Designing a minibinder against an IDEAL domain-containing protein from Bacillaceae

Target sequence: METDAKTFSKGEWIKVVNTRLKGYTGYIVNRLLEDGYKVKITRDPDGKSIEATIWIGVEDIASFDEGVEEDDLLTLIDLALATNDKQWFLELTEQLPEELPF

Starting binder sequence: SERELRRLRRRLERIERRFRGGADLTEVARELKSFVEDLNRFIERAGLGFEAGRISERTIEWLEENPRMLRFFISRKLENYRNTVELVVRLLN

This is the structural model for those sequences.
Amino acid sequence: METDAKTFSKGEWIKVVNTRLKGYTGYIVNRLLEDGYKVKITRDPDGKSIEATIWIGVEDIASFDEGVEEDDLLTLIDLALATNDKQWFLELTEQLPEELPF
Amino acid sequence: SERELRRLRRRLERIERRFRGGADLTEVARELKSFVEDLNRFIERAGLGFEAGRISERTIEWLEENPRMLRFFISRKLENYRNTVELVVRLLN
Repeated sequence: METDAKTFSKGEWIKVVNTRLKGYTGYIVNRLLEDGYKVKITRDPDGKSIEATIWIGVEDIASFDEGVEEDDLLTLIDLALATNDKQWFLELTEQLPEELPF
Repeated sequence: SERELRRLRRRLERIERRFRGGADLTEVARELKSFVEDLNRFIERAGLGFEAGRISERTIEWLEENPRMLRFFISRKLENYRNTVELVVRLLN
């Protein structure tokens, strides 16, 4: 099995494969020095929504490309808010169903 | 300490009751903003190695003009913070 180190890009989806957060999933916010990453965790291992930022090494994460199509809109809304992109946020929220839970 | 965590959990529950009870949405959002600051101080002191998602005043200001979206935002934050507190409990045990 190949063991070549992988580098991840901003916005790439990952799963935590080691540490006490094994099984949590999220996306790369940015790369840090010395092969580390700032990651926004968006789901726990049971699929429940969470929002946690972690700092983690490349050896403790792996690519995660399981289909997230039905939740993509909500995740993009969270990203627009995190990046202070008001126009993108407004565009995304126009796609939400009118009957939101309260 | 365990006592401080219990106080944080009850504070979040109180904010959720205010939200469900029709409190002013901007006030609720600011209460959550203050809550997560205290939660993150607890997380840091406990050495748990993560940070819960903060709420910026800018985001609240953007959403004040769109009450439907502000309500959605608060609901998502409440869900996320409930699950974050559960993670904190798991990591302390």

All structures and outcomes here are computer predictions, and none has been tested experimentally.

1. Q: What does Ala52Pro+Arg76Gln do to the starting binder, our first baseline? A: The modelled interaction gets weaker, and no reliable pose emerges. Ala52, in a binder loop, only grazes target Glu51 and Ala52, while Arg76 in helix 4 packs against target Leu74 and forms a salt bridge with Asp78. Glutamine lacks that charge and proline restricts the backbone, so either swap could be responsible.

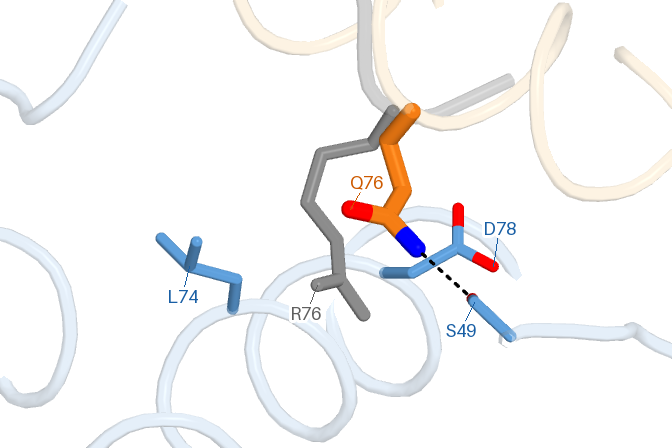
Arg76Gln is shown with target Ser49, Leu74 and Asp78, with the old side chain gray, the new one orange and target residues blue. Each close-up shows one of several predicted models, with close polar atoms joined by dashes; a bond that most other predictions lack is treated as absent in the text.

2. Q: How does Trp62Glu+Phe73Trp fare? A: It greatly outperforms in silico and becomes the baseline. In helix 3, Trp62 lay against target Asn84, Asp85 and Lys86, whereas Glu62 packs on Leu81. In helix 4, Phe73 touched target Leu81, whereas Trp73 rests on Leu74 and hydrogen-bonds to Asp78, using a ring NH that phenylalanine lacks. Binder Phe19 and Arg20 also reach target Phe102, although Arg76 loses its bridge to Asp78. Neither swap can be credited alone.

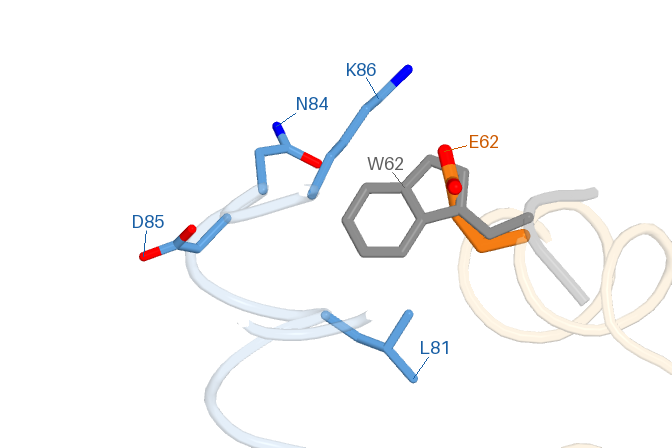
Trp62Glu is shown with target Leu81, Asn84, Asp85 and Lys86.

3. Q: What follows from Arg20Asp+Glu62Lys? A: The modelled interaction gets much weaker and the pose shifts. Arg20 in helix 1 packed on target Phe102, and Glu62 on Leu81, but neither replacement holds a lasting contact. Binder Leu63 also leaves target Leu81 and Phe89. Both swaps reverse a charge, and lysine may be unwelcome in the region of target Lys86.

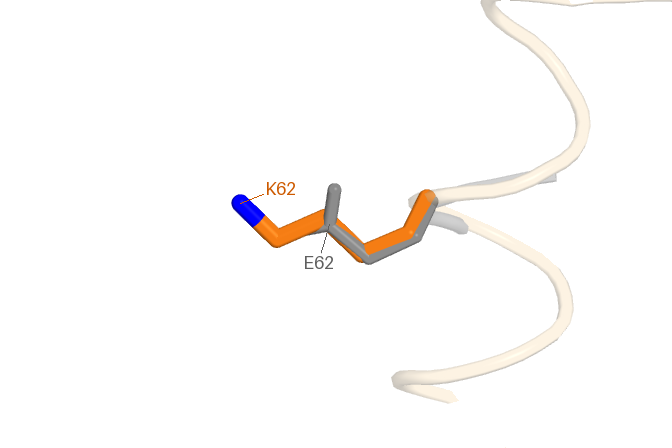
Glu62Lys is shown with the old binder laid onto the new pose and no target residue close enough to draw.

4. Q: And Lys77Glu+Leu91Ala, both in helix 4? A: This design underperforms in silico and adopts a different pose. Lys77 formed salt bridges with target Glu51 and Asp78, while Glu77 finds no stable partner, plausibly because those acids repel it. Ala91 keeps the backbone hydrogen bond to target Arg20 but loses the packing that the larger leucine supplied.

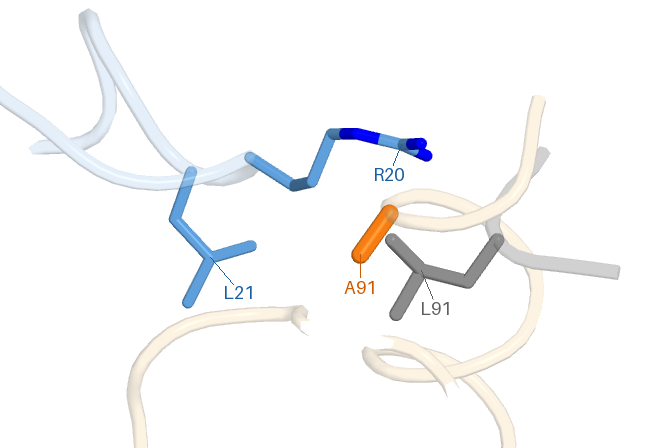
Leu91Ala is shown with target Arg20 and Leu21.

5. Q: Where does Arg20Ser+Glu51Arg+Arg71His lead? A: To a much weaker modelled interaction, with no dependable pose. Binder Arg20 and Arg71 both packed on the target's terminal Phe102, and Arg71 also touched Leu100 and hydrogen-bonded to the Phe102 backbone. Shorter side chains may not reach this tail. The binder's loop residue Glu51 paired backbone to backbone with target Thr53 and lay against Trp55, so its replacement could also contribute.

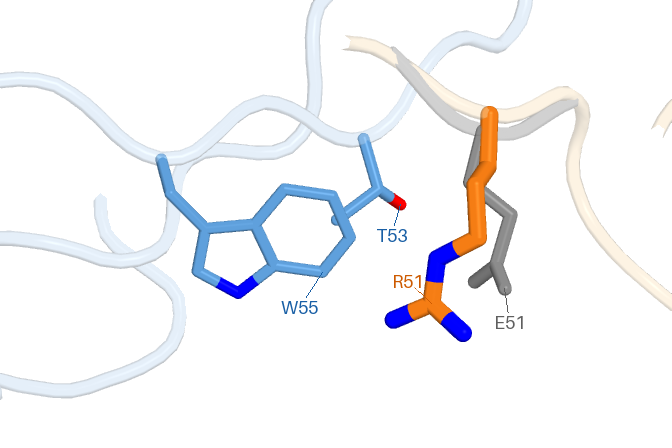
Glu51Arg is shown with target Thr53 and Trp55, with the variant laid onto the earlier design's pose.

6. Q: What happens with Leu63Phe+Glu86Arg? A: It underperforms badly in silico. Leu63 in helix 3 nestled against target Leu81 and Phe89, but Phe63 merely brushes Asp78, suggesting that the rigid ring fits this hydrophobic patch poorly. In helix 4, Glu86 formed a salt bridge with target Lys48, which the positively charged Arg86 cannot replace.

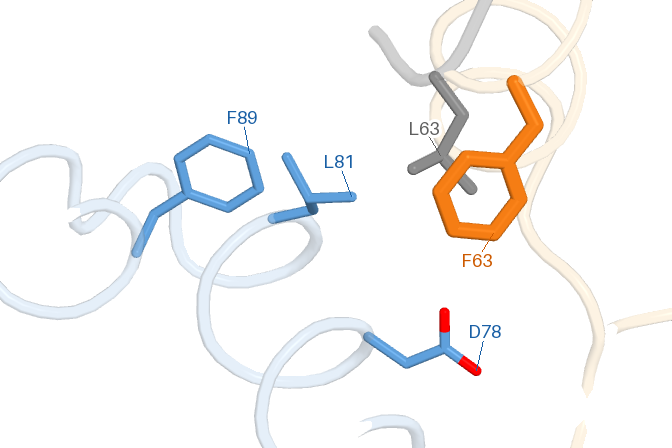
Leu63Phe is shown with target Asp78, Leu81 and Phe89.

7. Q: How does Phe50Ser+Glu86Gln+Asn93Asp compare? A: Its modelled interaction is far weaker. Loop residue Phe50 packed on target Ala52, whereas the small, polar serine only skims Thr53 and Ile54. Nearby, binder Gly53 loses its backbone pairing with target Glu51. Neutral Gln86 gives up the bridge to target Lys48, and Asp93 loses a faint touch on target Arg20. The lost packing and charge pair are the likelier causes.

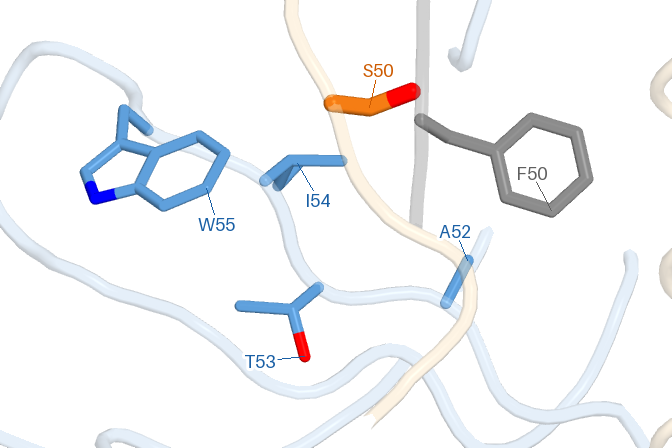
Phe50Ser is shown with target Ala52, Thr53, Ile54 and Trp55.

8. Q: What does Phe72Ala do by itself? A: The modelled interaction weakens sharply and the binder shifts. From helix 4, Phe72 reached into a hydrophobic patch of target Leu73, Ile77, Leu96, Pro97 and Leu100. Alanine keeps no consistent contact there, and binder Leu63 comes away from target Leu81. In this baseline, the ring appears to anchor the pose.

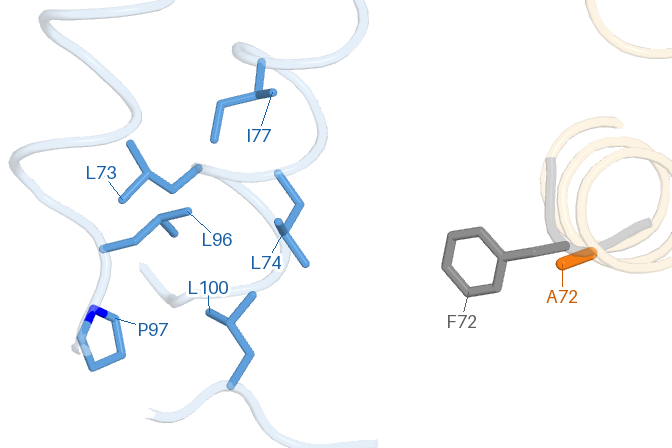
Phe72Ala is shown with target Leu73, Leu74, Ile77, Leu96, Pro97 and Leu100.

9. Q: What about Met69Leu+Phe72Ala+Arg76Gln, all in helix 4? A: The design underperforms the baseline in silico. Flexible Met69 touched target Ile77, Phe89, Leu92, Thr93 and Leu96, but branched Leu69 retains only Phe89. This time Ala72 does pack, on target Leu74 and Leu100, so its fit seems to depend on its neighbours. Gln76 stays on target Leu74 but forfeits the arginine's salt bridge with Asp72.

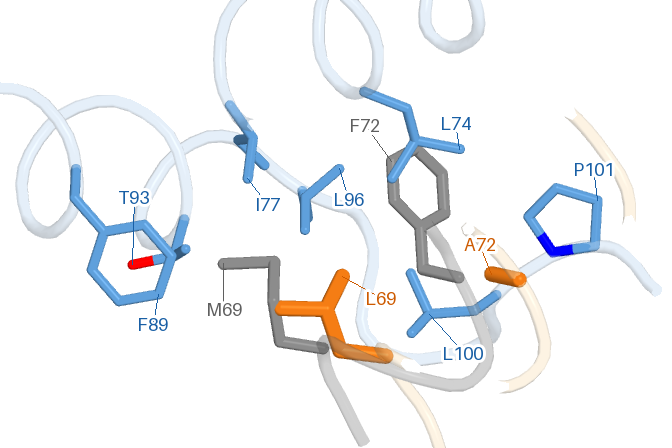
Met69Leu and Phe72Ala are shown with target Leu74, Ile77, Phe89, Thr93, Leu96, Leu100 and Pro101.

10. Q: What comes of Gly49Ser+Arg76Ser+Glu79Ser? A: A far weaker modelled interaction and no trustworthy pose. Binder Gly49, in the loop, and Glu79, in helix 4, made only glancing contact with target Ile54 and Ser49 respectively. Arg76 bridged to target Asp72 and packed on Leu74, so losing its reach and charge is the leading suspect, though the swap is not isolated.

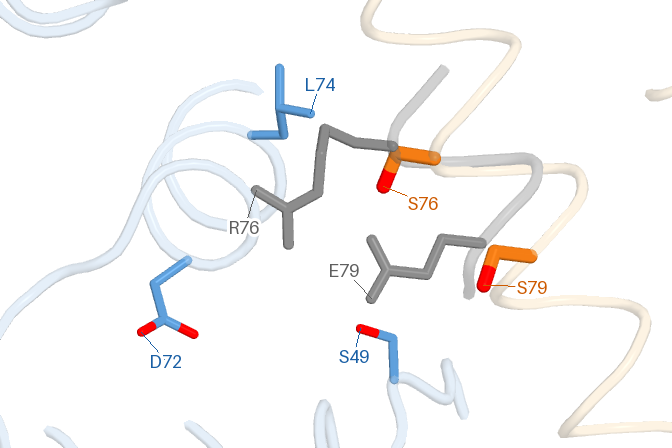
Arg76Ser and Glu79Ser are shown with target Ser49, Asp72 and Leu74.

11. Q: How does Glu51Asn+Met69Leu+Phe72Ala turn out? A: The modelled interaction gets stronger, making this the new baseline. Asn51 lets go of target Trp55 but keeps the backbone pairing with Thr53. Leu69 packs on target Ile77 and Phe89, and Ala72 on Leu74 and Leu100. Binder Arg76 gains contacts with target Ser49 and the Asp71 backbone, while Phe19 and Arg20 release Phe102. Smaller side chains may let helix 4 settle differently. The contrast with design 9 could reflect Asn51, the retained Arg76 or both.

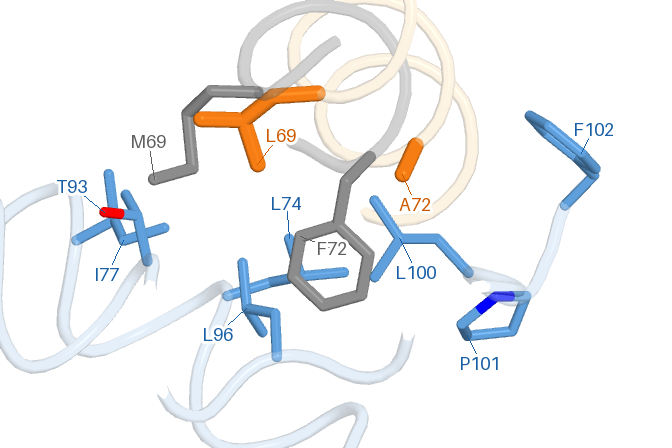
Met69Leu and Phe72Ala are shown with target Leu74, Ile77, Thr93, Leu96, Leu100, Pro101 and Phe102.

12. Q: What is the effect of Glu62Asn alone? A: It underperforms severely in silico, leaving the pose unresolved. In this baseline, Glu62 packs on target Leu81 and forms a salt bridge with Lys86. Asparagine is shorter and neutral. Together with the tryptophan and lysine seen here earlier, this suggests that the site prefers glutamate's combination of reach and negative charge.

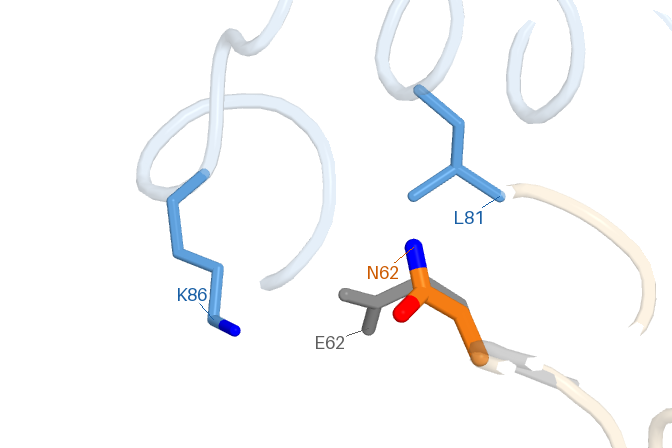
Glu62Asn is shown with target Leu81 and Lys86, with the variant laid onto the earlier design's pose.

13. Q: And Ala72Arg+Lys77Arg+Leu87Met, along helix 4? A: The modelled interaction becomes much weaker, with no convincing pose. Ala72 sat against target Leu74 and Leu100, probably a poor home for a long, charged side chain. Lys77 bridged target Glu51 and Asp78 close to Lys40, and arginine keeps the charge but adds bulk. Leu87 packed on target Leu21 and Ile50, where methionine may fit differently. The effects cannot be separated.

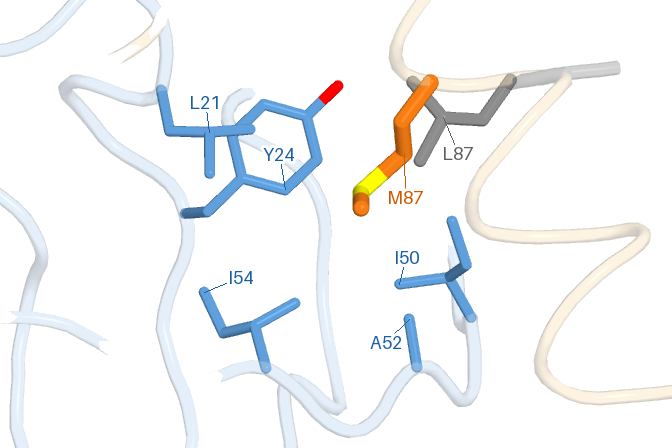
Leu87Met is shown with target Leu21, Tyr24, Ile50, Ala52 and Ile54.

14. Q: What does Trp73Phe+Lys77His+Thr84Val bring? A: A weaker modelled interaction in a different pose. Phe73 cannot donate tryptophan's hydrogen bond to target Asp78, and the mostly neutral His77 loses the bridges to target Glu51 and Asp78. Thr84 hydrogen-bonded to the target's Glu51 backbone, whereas valine, with no hydroxyl, just grazes Ala52, Thr53 and Ile54. Each swap removes a polar link from helix 4, and any could matter.

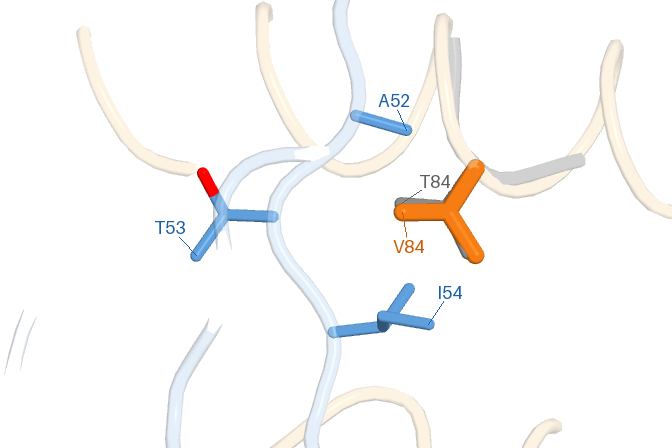
Thr84Val is shown with target Ala52, Thr53 and Ile54, with the old binder laid onto the new pose.

15. Q: How does Val85Ile perform? A: It outperforms in silico and takes over as the baseline. Neither side chain at this helix 4 position makes sustained contact with the target, so the contacts do not explain the gain. Isoleucine might improve the helix or the binder's internal packing, but that is conjecture.

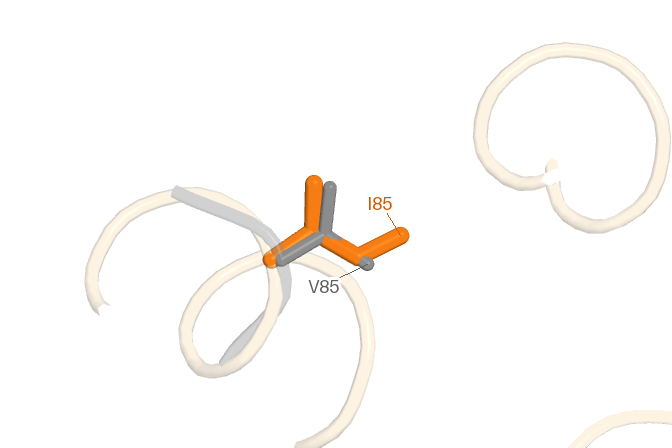
Val85Ile is shown with no target residue close enough to draw.

16. Q: What does Ser75Ala+Arg90Asp change? A: The modelled interaction is essentially unchanged, and the baseline stays. In helix 4, Ala75 packs on target Phe102 as serine did, so the hydroxyl seems dispensable. Asp90 loses the arginine's hydrogen bond to target Tyr24. That bond may contribute little, unless the other swap offsets its loss.

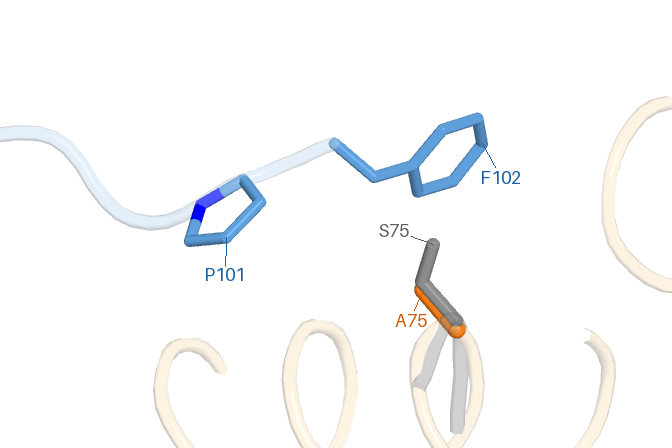
Ser75Ala is shown with target Pro101 and Phe102.

The best overall is design 15, carrying Glu51Asn+Trp62Glu+Met69Leu+Phe72Ala+Phe73Trp+Val85Ile. It far outperforms the starting binder in silico, and its interface is predicted with confidence.

Final binder sequence: SERELRRLRRRLERIERRFRGGADLTEVARELKSFVEDLNRFIERAGLGFNAGRISERTIEELEENPRLLRAWISRKLENYRNTIELVVRLLN

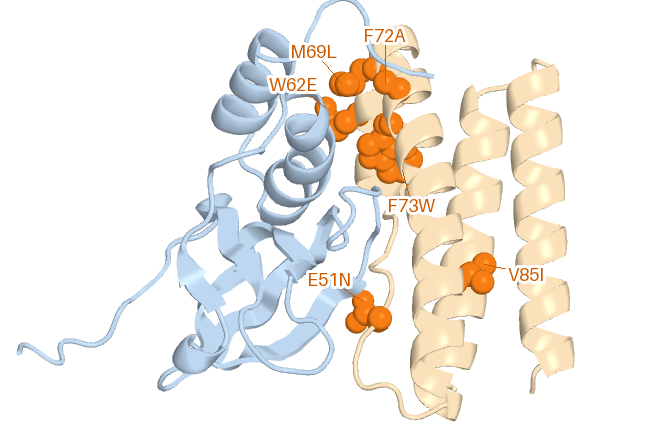
The whole final complex is shown with the target pale blue, the binder pale orange and side chains that differ from the start as orange spheres.

Against this target, the predictions favor an interface carried mainly by binder helix 4, with positive charges and hydrogen-bond donors facing the target's acids. Arg76 pairs with target Asp71 and Asp72, Lys77 with Glu51 and Asp78, and Trp73 with Asp78. Polar Asn80, Asn83 and Thr84 hydrogen-bond along the target stretch from Ser49 to Glu51.

Hydrophobic side chains flank these links: Leu69 on target Ile77 and Phe89, Ala72 on Leu74 and Leu100, and Leu87 on Leu21 and Ile50. Alanine at 72 is favored only in company with Leu69 and Asn51. Beyond helix 4, the predictions favor Glu62 against target Leu81, Phe50 on target Ala52, and backbone pairing between binder position 51 and target Thr53. Ile85 helps without a steady target contact.

The clearest things to avoid, according to the predictions, are asparagine at binder position 62 and shrinking Phe72 on its own. Removing the positive charge at 76 or 77, removing the acid at 86, and introducing phenylalanine at 63 or arginine at 72 also look unfavorable, although each was tried only alongside other swaps.